Biochemist: The target is a DUF4160 domain-containing protein from Cytophagaceae, possibly just one domain of it.

Its sequence is: MPKLLIYRAVWIFTIFGTDIFENRKHVHIGRKGTEQLCKVWLEPDVEMAKSGELSLSEQREVLQITVLYREELIQQWEQFLSGQKVEIIKIN

The starting minibinder is: SIAEEIERLFEELRQLVVKMIRLKKAGSPEAKKEFAKLYVRLARLDEKIMVAWRAFDAEEEAQQ

Backbone model:
Amino acid sequence: MPKLLIYRAVWIFTIFGTDIFENRKHVHIGRKGTEQLCKVWLEPDVEMAKSGELSLSEQREVLQITVLYREELIQQWEQFLSGQKVEIIKIN
Amino acid sequence: SIAEEIERLFEELRQLVVKMIRLKKAGSPEAKKEFAKLYVRLARLDEKIMVAWRAFDAEEEAQQ
Repeated sequence: MPKLLIYRAVWIFTIFGTDIFENRKHVHIGRKGTEQLCKVWLEPDVEMAKSGELSLSEQREVLQITVLYREELIQQWEQFLSGQKVEIIKIN
Repeated sequence: SIAEEIERLFEELRQLVVKMIRLKKAGSPEAKKEFAKLYVRLARLDEKIMVAWRAFDAEEEAQQ
């Protein structure tokens, strides 16, 4: 599963290889060491699918970041689907 | 290194994904059977990559 985006060295956005064969684009997000990542839909709108280990305040933060970078994450998802190497987006 | 292992695993992942996309487009009974077999392999590869990332993150934190 490639890392897609790292927000302020805190939040890591990723996808699983098996994810690209689902009908609906999404990402998994957590801090370093998180065992249960949350799952956030990218389409048709940004929406929490599974909260994982995140608190409510963490979920709101993650959703806000996801909305901000939605188009970039969708582009990375499509690059991965095409078999291309996907570069990590680092936000400081 | 862990970083080199992750890169090798990503290359394997990309090759597997390309093959699986082709099988899904073909859609024959034979392609569907092979796709299902490769899906299991892909899920195992996802797990390997996750373990490798955890090891990489732990090593990085130990150095800080």

Where does the binder sit?

Structural biologist: Its two helices cover the target's N-terminus, the stretch from F16 to F21, K32, and the region from F80 to K85. Every structure and binding outcome here comes from computation, not experiment.

Biochemist: What happens with R to M at position 14, M to L at position 20 and D to L at position 46?

Structural biologist: The design ranks far worse. Originally, binder R14 lies against target K85, M20 meets target F21, and D46 hydrogen-bonds to target G17 and T18. The variant cannot be placed reliably, so no single swap takes the blame.

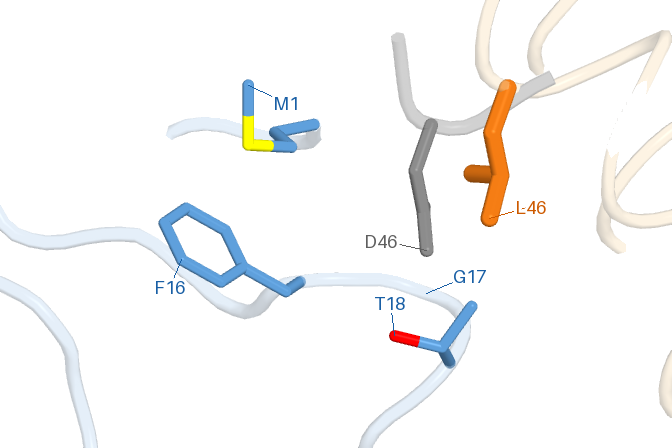
D to L at position 46, with the old side chain gray, the new one orange, and target M1, F16, G17 and T18 blue. In every panel, a dashed line is a polar contact in that particular model; some don't hold up in repeat predictions, and the text doesn't count them.

Biochemist: How about L to T at position 42, D to V at position 46 and W to D at position 53?

Structural biologist: Predicted affinity decreases. Binder T42 loses leucine's packing against target G17, T18 and F21, while V46 touches G17 without aspartate's hydrogen bonds. Binder D53 forms a salt bridge with target K3, apparently too little compensation.

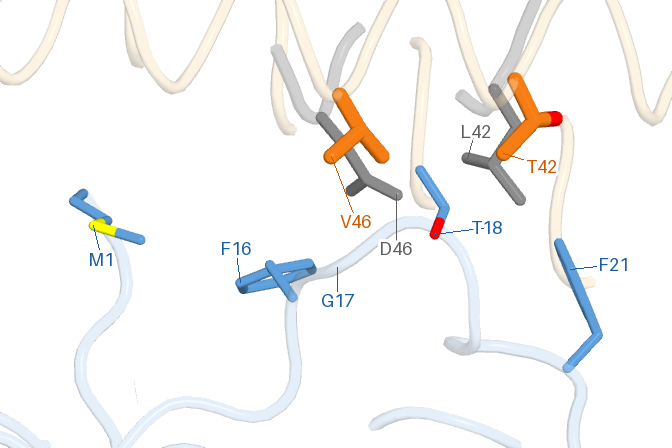
D to V at position 46 and L to T at position 42, near target G17, T18 and F21.

Biochemist: And Y to F at position 39 with D to L at position 46?

Structural biologist: It ranks about the same, so the start remains the working design. The binder shifts, laying L46 against target F16, G17 and T18, and F39 against target T18 and F21. New nonpolar packing may offset the lost hydrogen bonds.

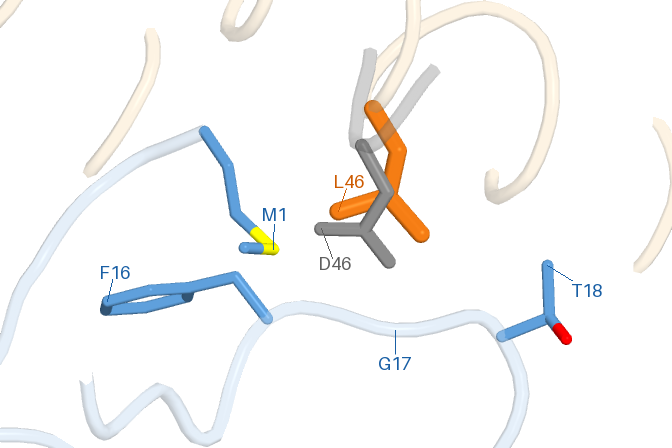
D to L at position 46, beside target F16, G17 and T18.

Biochemist: What about L to K at position 42 and E to D at position 60?

Structural biologist: Predicted affinity decreases sharply, and no dependable pose emerges. Lysine puts a charge where binder L42 packs against target G17, T18 and F21, and aspartate shortens the side chain that reaches target K32. Either could hurt.

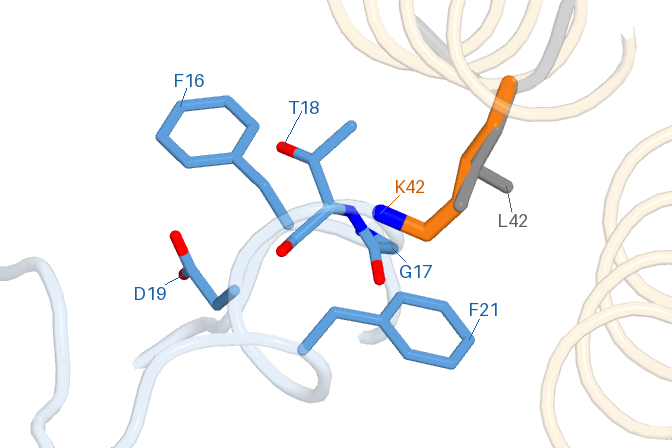
L to K at position 42, overlaid on the earlier pose near target G17, T18, D19 and F21.

Biochemist: What does V to Y at position 17 do?

Structural biologist: It ranks worse. Binder V17 rests against target I20, and tyrosine may be too bulky there, although the variant's placement is too uncertain to show that.

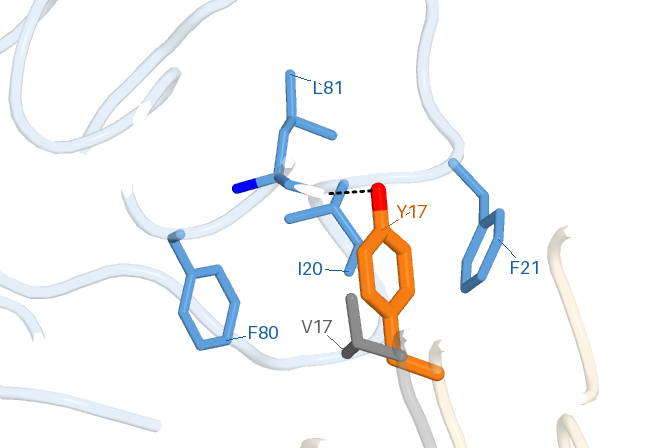
V to Y at position 17, among target I20, F21, F80 and L81.

Biochemist: And F to I at position 35?

Structural biologist: Predicted affinity increases, making this the working design. Binder I35 only grazes target F21, which phenylalanine packs against, and binder I21 and L42 lose that contact. However, binder R14 gains target G83 and Q84, and V17 gains target F80, so the benefit may come from how the first helix settles.

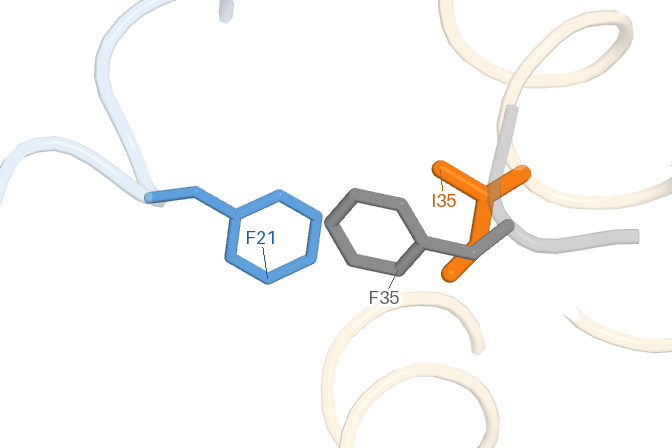
F to I at position 35, beside target F21.

Biochemist: How do L to V at position 13 and I to K at position 21 fare?

Structural biologist: Together they rank worse. Binder L13 touches target P2 and F80, whereas the shorter valine reaches only F80. Binder K21 keeps isoleucine's contact with target L81. Lost reach at position 13 is a plausible cause, but it is not isolated.

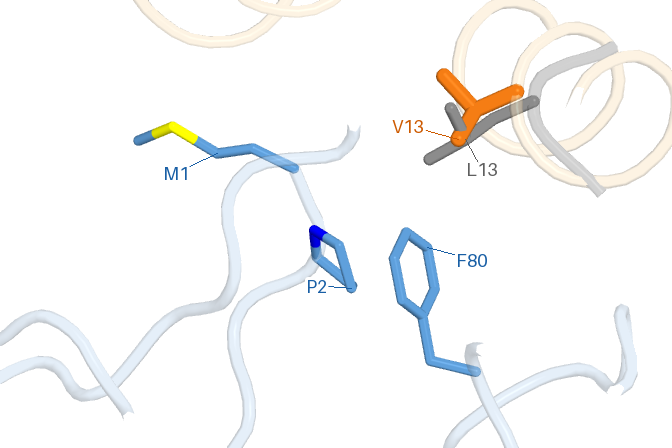
L to V at position 13, near target M1, P2 and F80.

Biochemist: What about V to I at position 17, I to K at position 21 and I to F at position 35?

Structural biologist: This ranks better and becomes the working design. Binder I17 meets target I20, F80 and L81 just as valine does, perhaps filling the space more fully. Binder K21 still lies against target L81, the restored F35 packs against target F21, and binder K24 gains a hydrogen bond to that residue's backbone. The credit belongs to the combination.

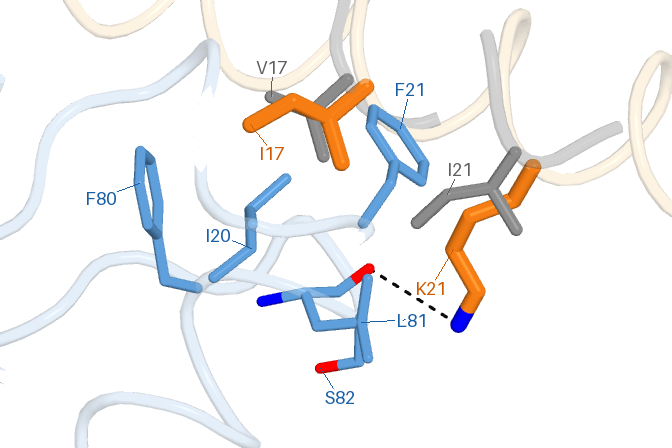
V to I at position 17 and I to K at position 21, near target I20, F21, F80 and L81.

Biochemist: And Q to N at position 63?

Structural biologist: Predicted affinity is essentially unchanged, and the swap is not kept. Neither side chain, near the end of the second helix, holds a contact with the target.

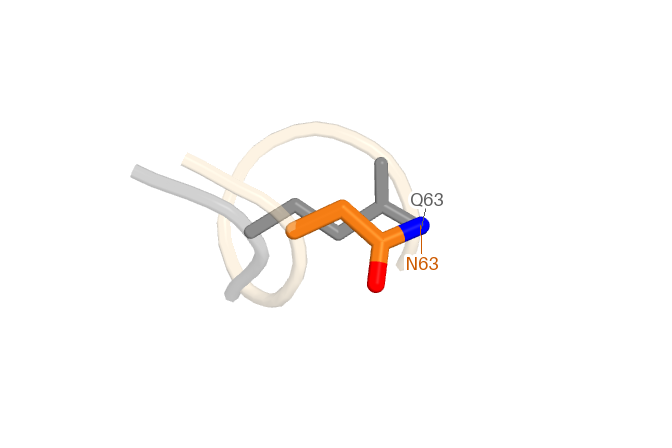
Q to N at position 63, with no target residue close enough to draw.

Biochemist: What comes of K to F at position 21?

Structural biologist: A large decrease in predicted affinity. The ring touches target I20 and F21 as well as L81, but binder I17 loses L81, and binder K24 and Y39 lose their hydrogen bonds to the target backbone. The added bulk seems to unsettle nearby interactions.

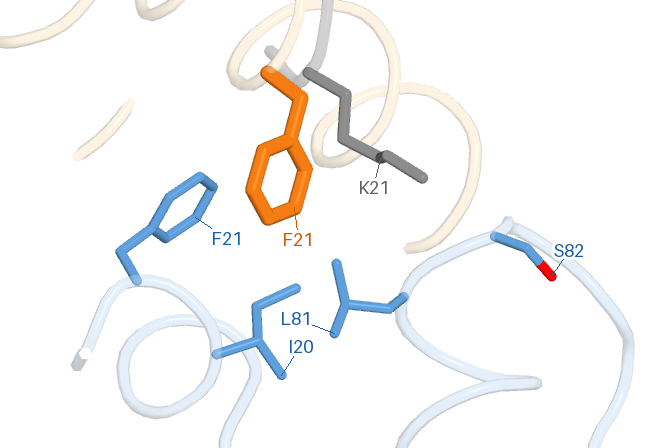
K to F at binder position 21, beside target I20, F21, L81 and S82.

Biochemist: How about E to A at position 30 with R to A at position 54?

Structural biologist: The ranking hardly moves, and the working design stands. Binder E30 has no lasting target contact and R54 only brushes target E35, so the alanines remove little from the interface.

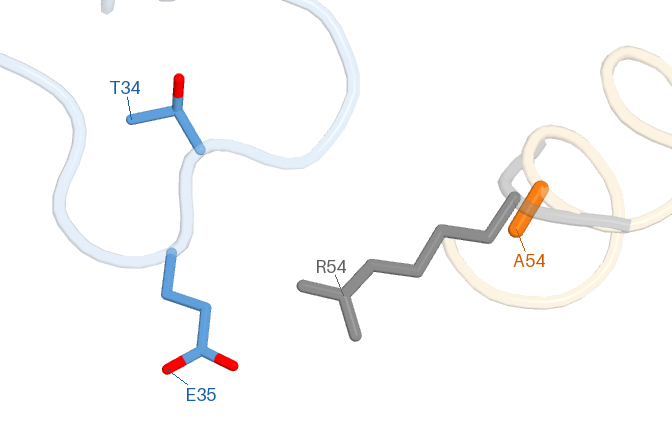
R to A at position 54, near target T34 and E35.

Biochemist: And I to F at position 17, K to V at position 21 and D to E at position 57?

Structural biologist: That design ranks far worse and has no trustworthy pose. Binder I17 and K21 normally share target L81, while D57 pairs with target K3. A ring at position 17 may crowd the site, as suspected for tyrosine, but the other swaps could contribute.

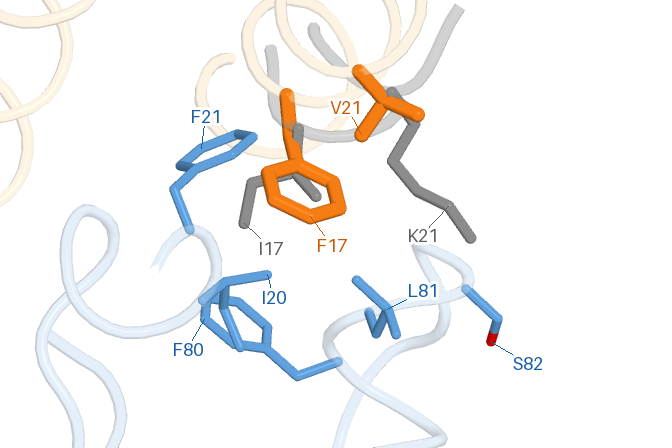
I to F at position 17 and K to V at position 21, among target I20, F21, F80 and L81.

Biochemist: What about R to S at position 14, L to Q at position 42 and E to Y at position 60?

Structural biologist: Predicted affinity decreases greatly. In the working design, R14 lies along target G83 to K85, L42 covers target G17 and T18, and E60 pairs with target K32. All are replaced at once, and without a reliable pose the cause stays unresolved.

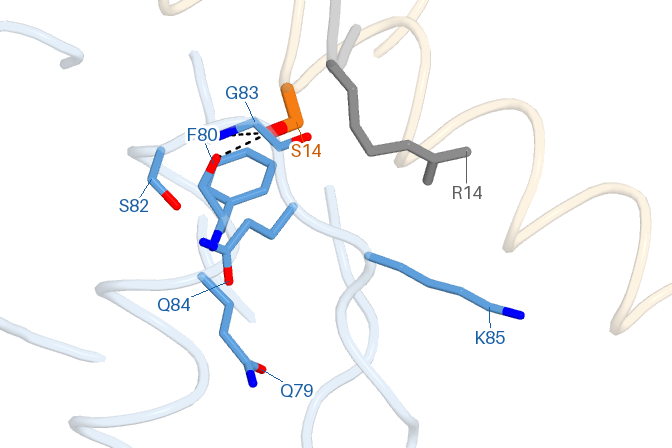
R to S at position 14, near target F80, G83, Q84 and K85.

Biochemist: How does K to I at position 24 compare?

Structural biologist: It ranks about level and is not carried forward. Binder K24's hydrogen bond to the backbone of target F21 gives way to nonpolar contact with the same residue, apparently an even trade.

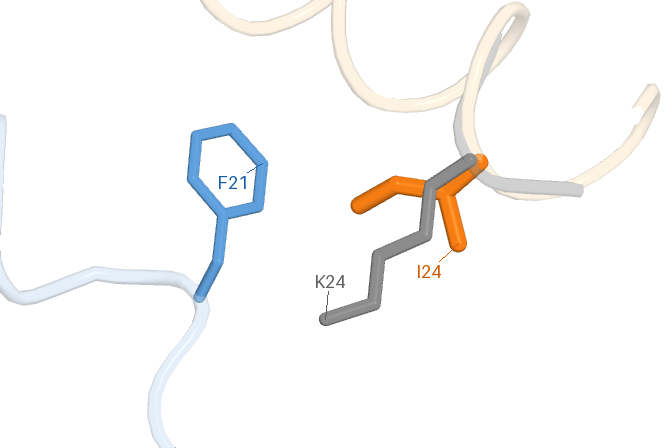
K to I at position 24, beside target F21.

Biochemist: And K to E at position 21 with D to H at position 46?

Structural biologist: The pair ranks worse. Binder E21 still touches target L81. Binder H46 packs against target M1, F16 and T18 but lacks aspartate's hydrogen bonds to G17 and T18. That loss may matter, as may the charge reversal at position 21.

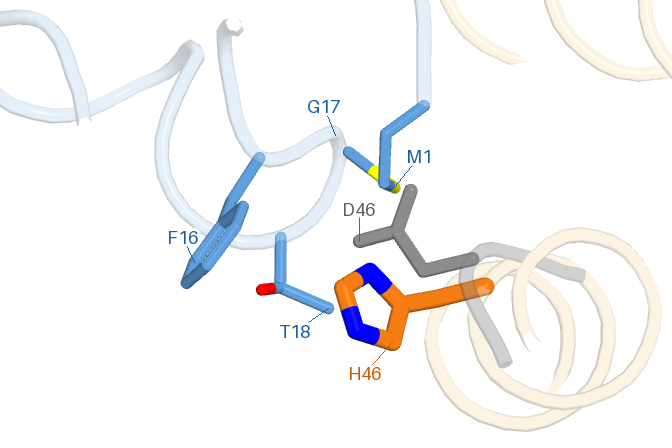
D to H at position 46, near target M1, F16, G17 and T18.

Biochemist: What does D to W at position 57 do?

Structural biologist: Predicted affinity decreases steeply. Binder D57's salt bridge with target K3 disappears, and tryptophan lies against target I12, R31 and K32. The binder shifts, and even its distant I17 and K24 lose contacts. The new packing seems a poor substitute for the charge pair.

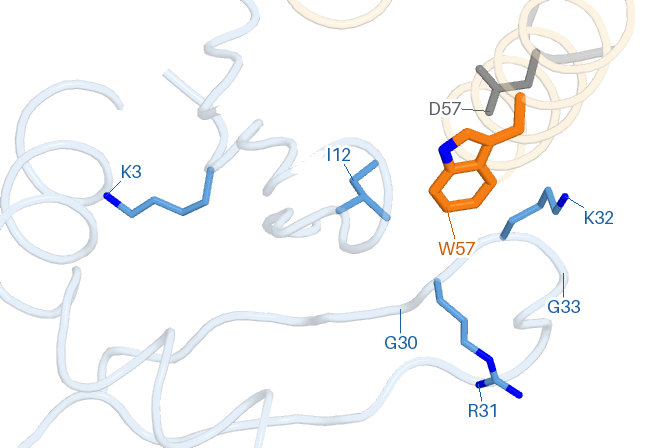
D to W at position 57, among target K3, I12, R31 and K32.

Biochemist: And D to Y at position 46?

Structural biologist: It ranks far worse, with no convincing placement. Binder D46 hydrogen-bonds to the backbone of target G17 and T18 at the start of a helix, where exposed amide groups typically suit a carboxylate. Since leucine is tolerated in one combination, tyrosine's size probably matters as well as the lost bonds.

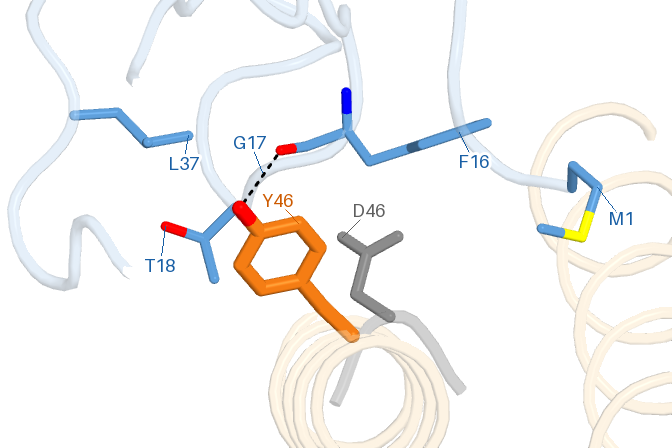
D to Y at position 46, near target M1, F16, G17, T18 and L37.

Biochemist: What about F to L at position 10 and A to S at position 26?

Structural biologist: Predicted affinity increases greatly, and both swaps enter the working design. Binder F10 touches target M1 and P2, whereas leucine keeps only P2, and binder W53 gains a hydrogen bond to the backbone of M1. A smaller side chain may let the target's N-terminus settle better. Position 26 makes no steady target contact before or after, but neither swap is tested alone.

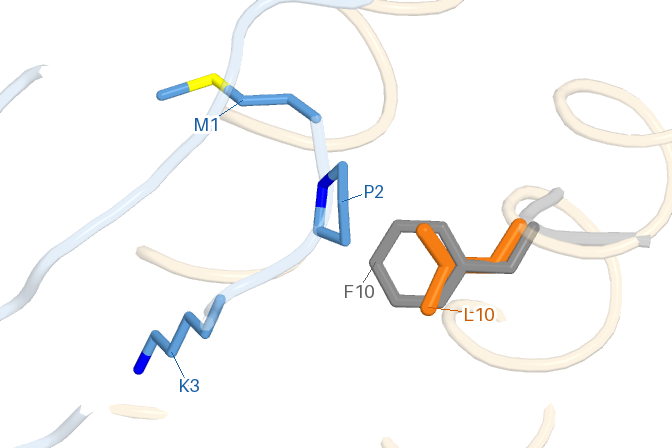
F to L at position 10, beside target M1, P2 and K3.

Biochemist: Which design is best overall?

Structural biologist: That one, which ranks far better than the start and has a confidently predicted interface. It differs from the start by carrying L10, I17, K21 and S26.

Its sequence is: SIAEEIERLLEELRQLIVKMKRLKKSGSPEAKKEFAKLYVRLARLDEKIMVAWRAFDAEEEAQQ

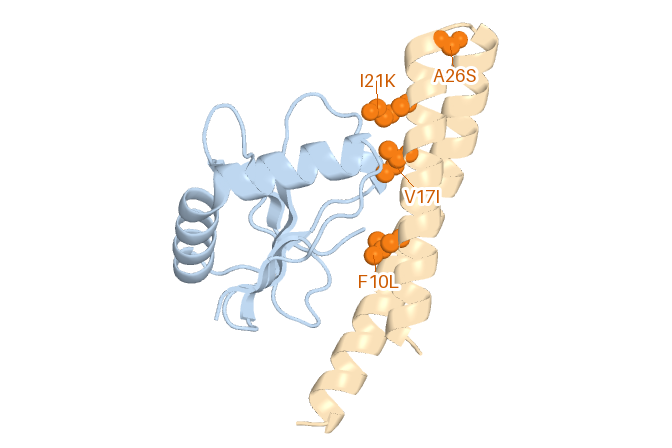
The final complex, with the target pale blue, the binder pale orange and the side chains that differ from the start as orange spheres.

Biochemist: So what does this target want from a binder?

Structural biologist: On the first helix, the predictions favor medium-sized aliphatic side chains: L10 against target P2, L13 against target F80, and I17 among target I20, F21, F80 and L81. Long basic residues border them, with R14 along target G83 to K85, and K21 and K24 reaching the backbone of target L81 and F21, though isoleucine serves about as well at 24.

On the second helix, they favor nonpolar L42 over target G17 and T18, a compact hydrogen-bond acceptor at 46, and I49, M50 and W53 around the target's N-terminus. Acidic residues at 57, 60 and 61 complement target K3 and K32. Position 35 accepts phenylalanine or isoleucine.

The clearest things to avoid are tyrosine at 17 or 46, phenylalanine at 21 and tryptophan at 57, each of which decreases predicted affinity alone. Polar residues at 42 also look unfavorable, though they appear only in combinations. Overall, the predictions favor side chains that fit while preserving the surrounding interactions over bigger ones that merely touch more of the target.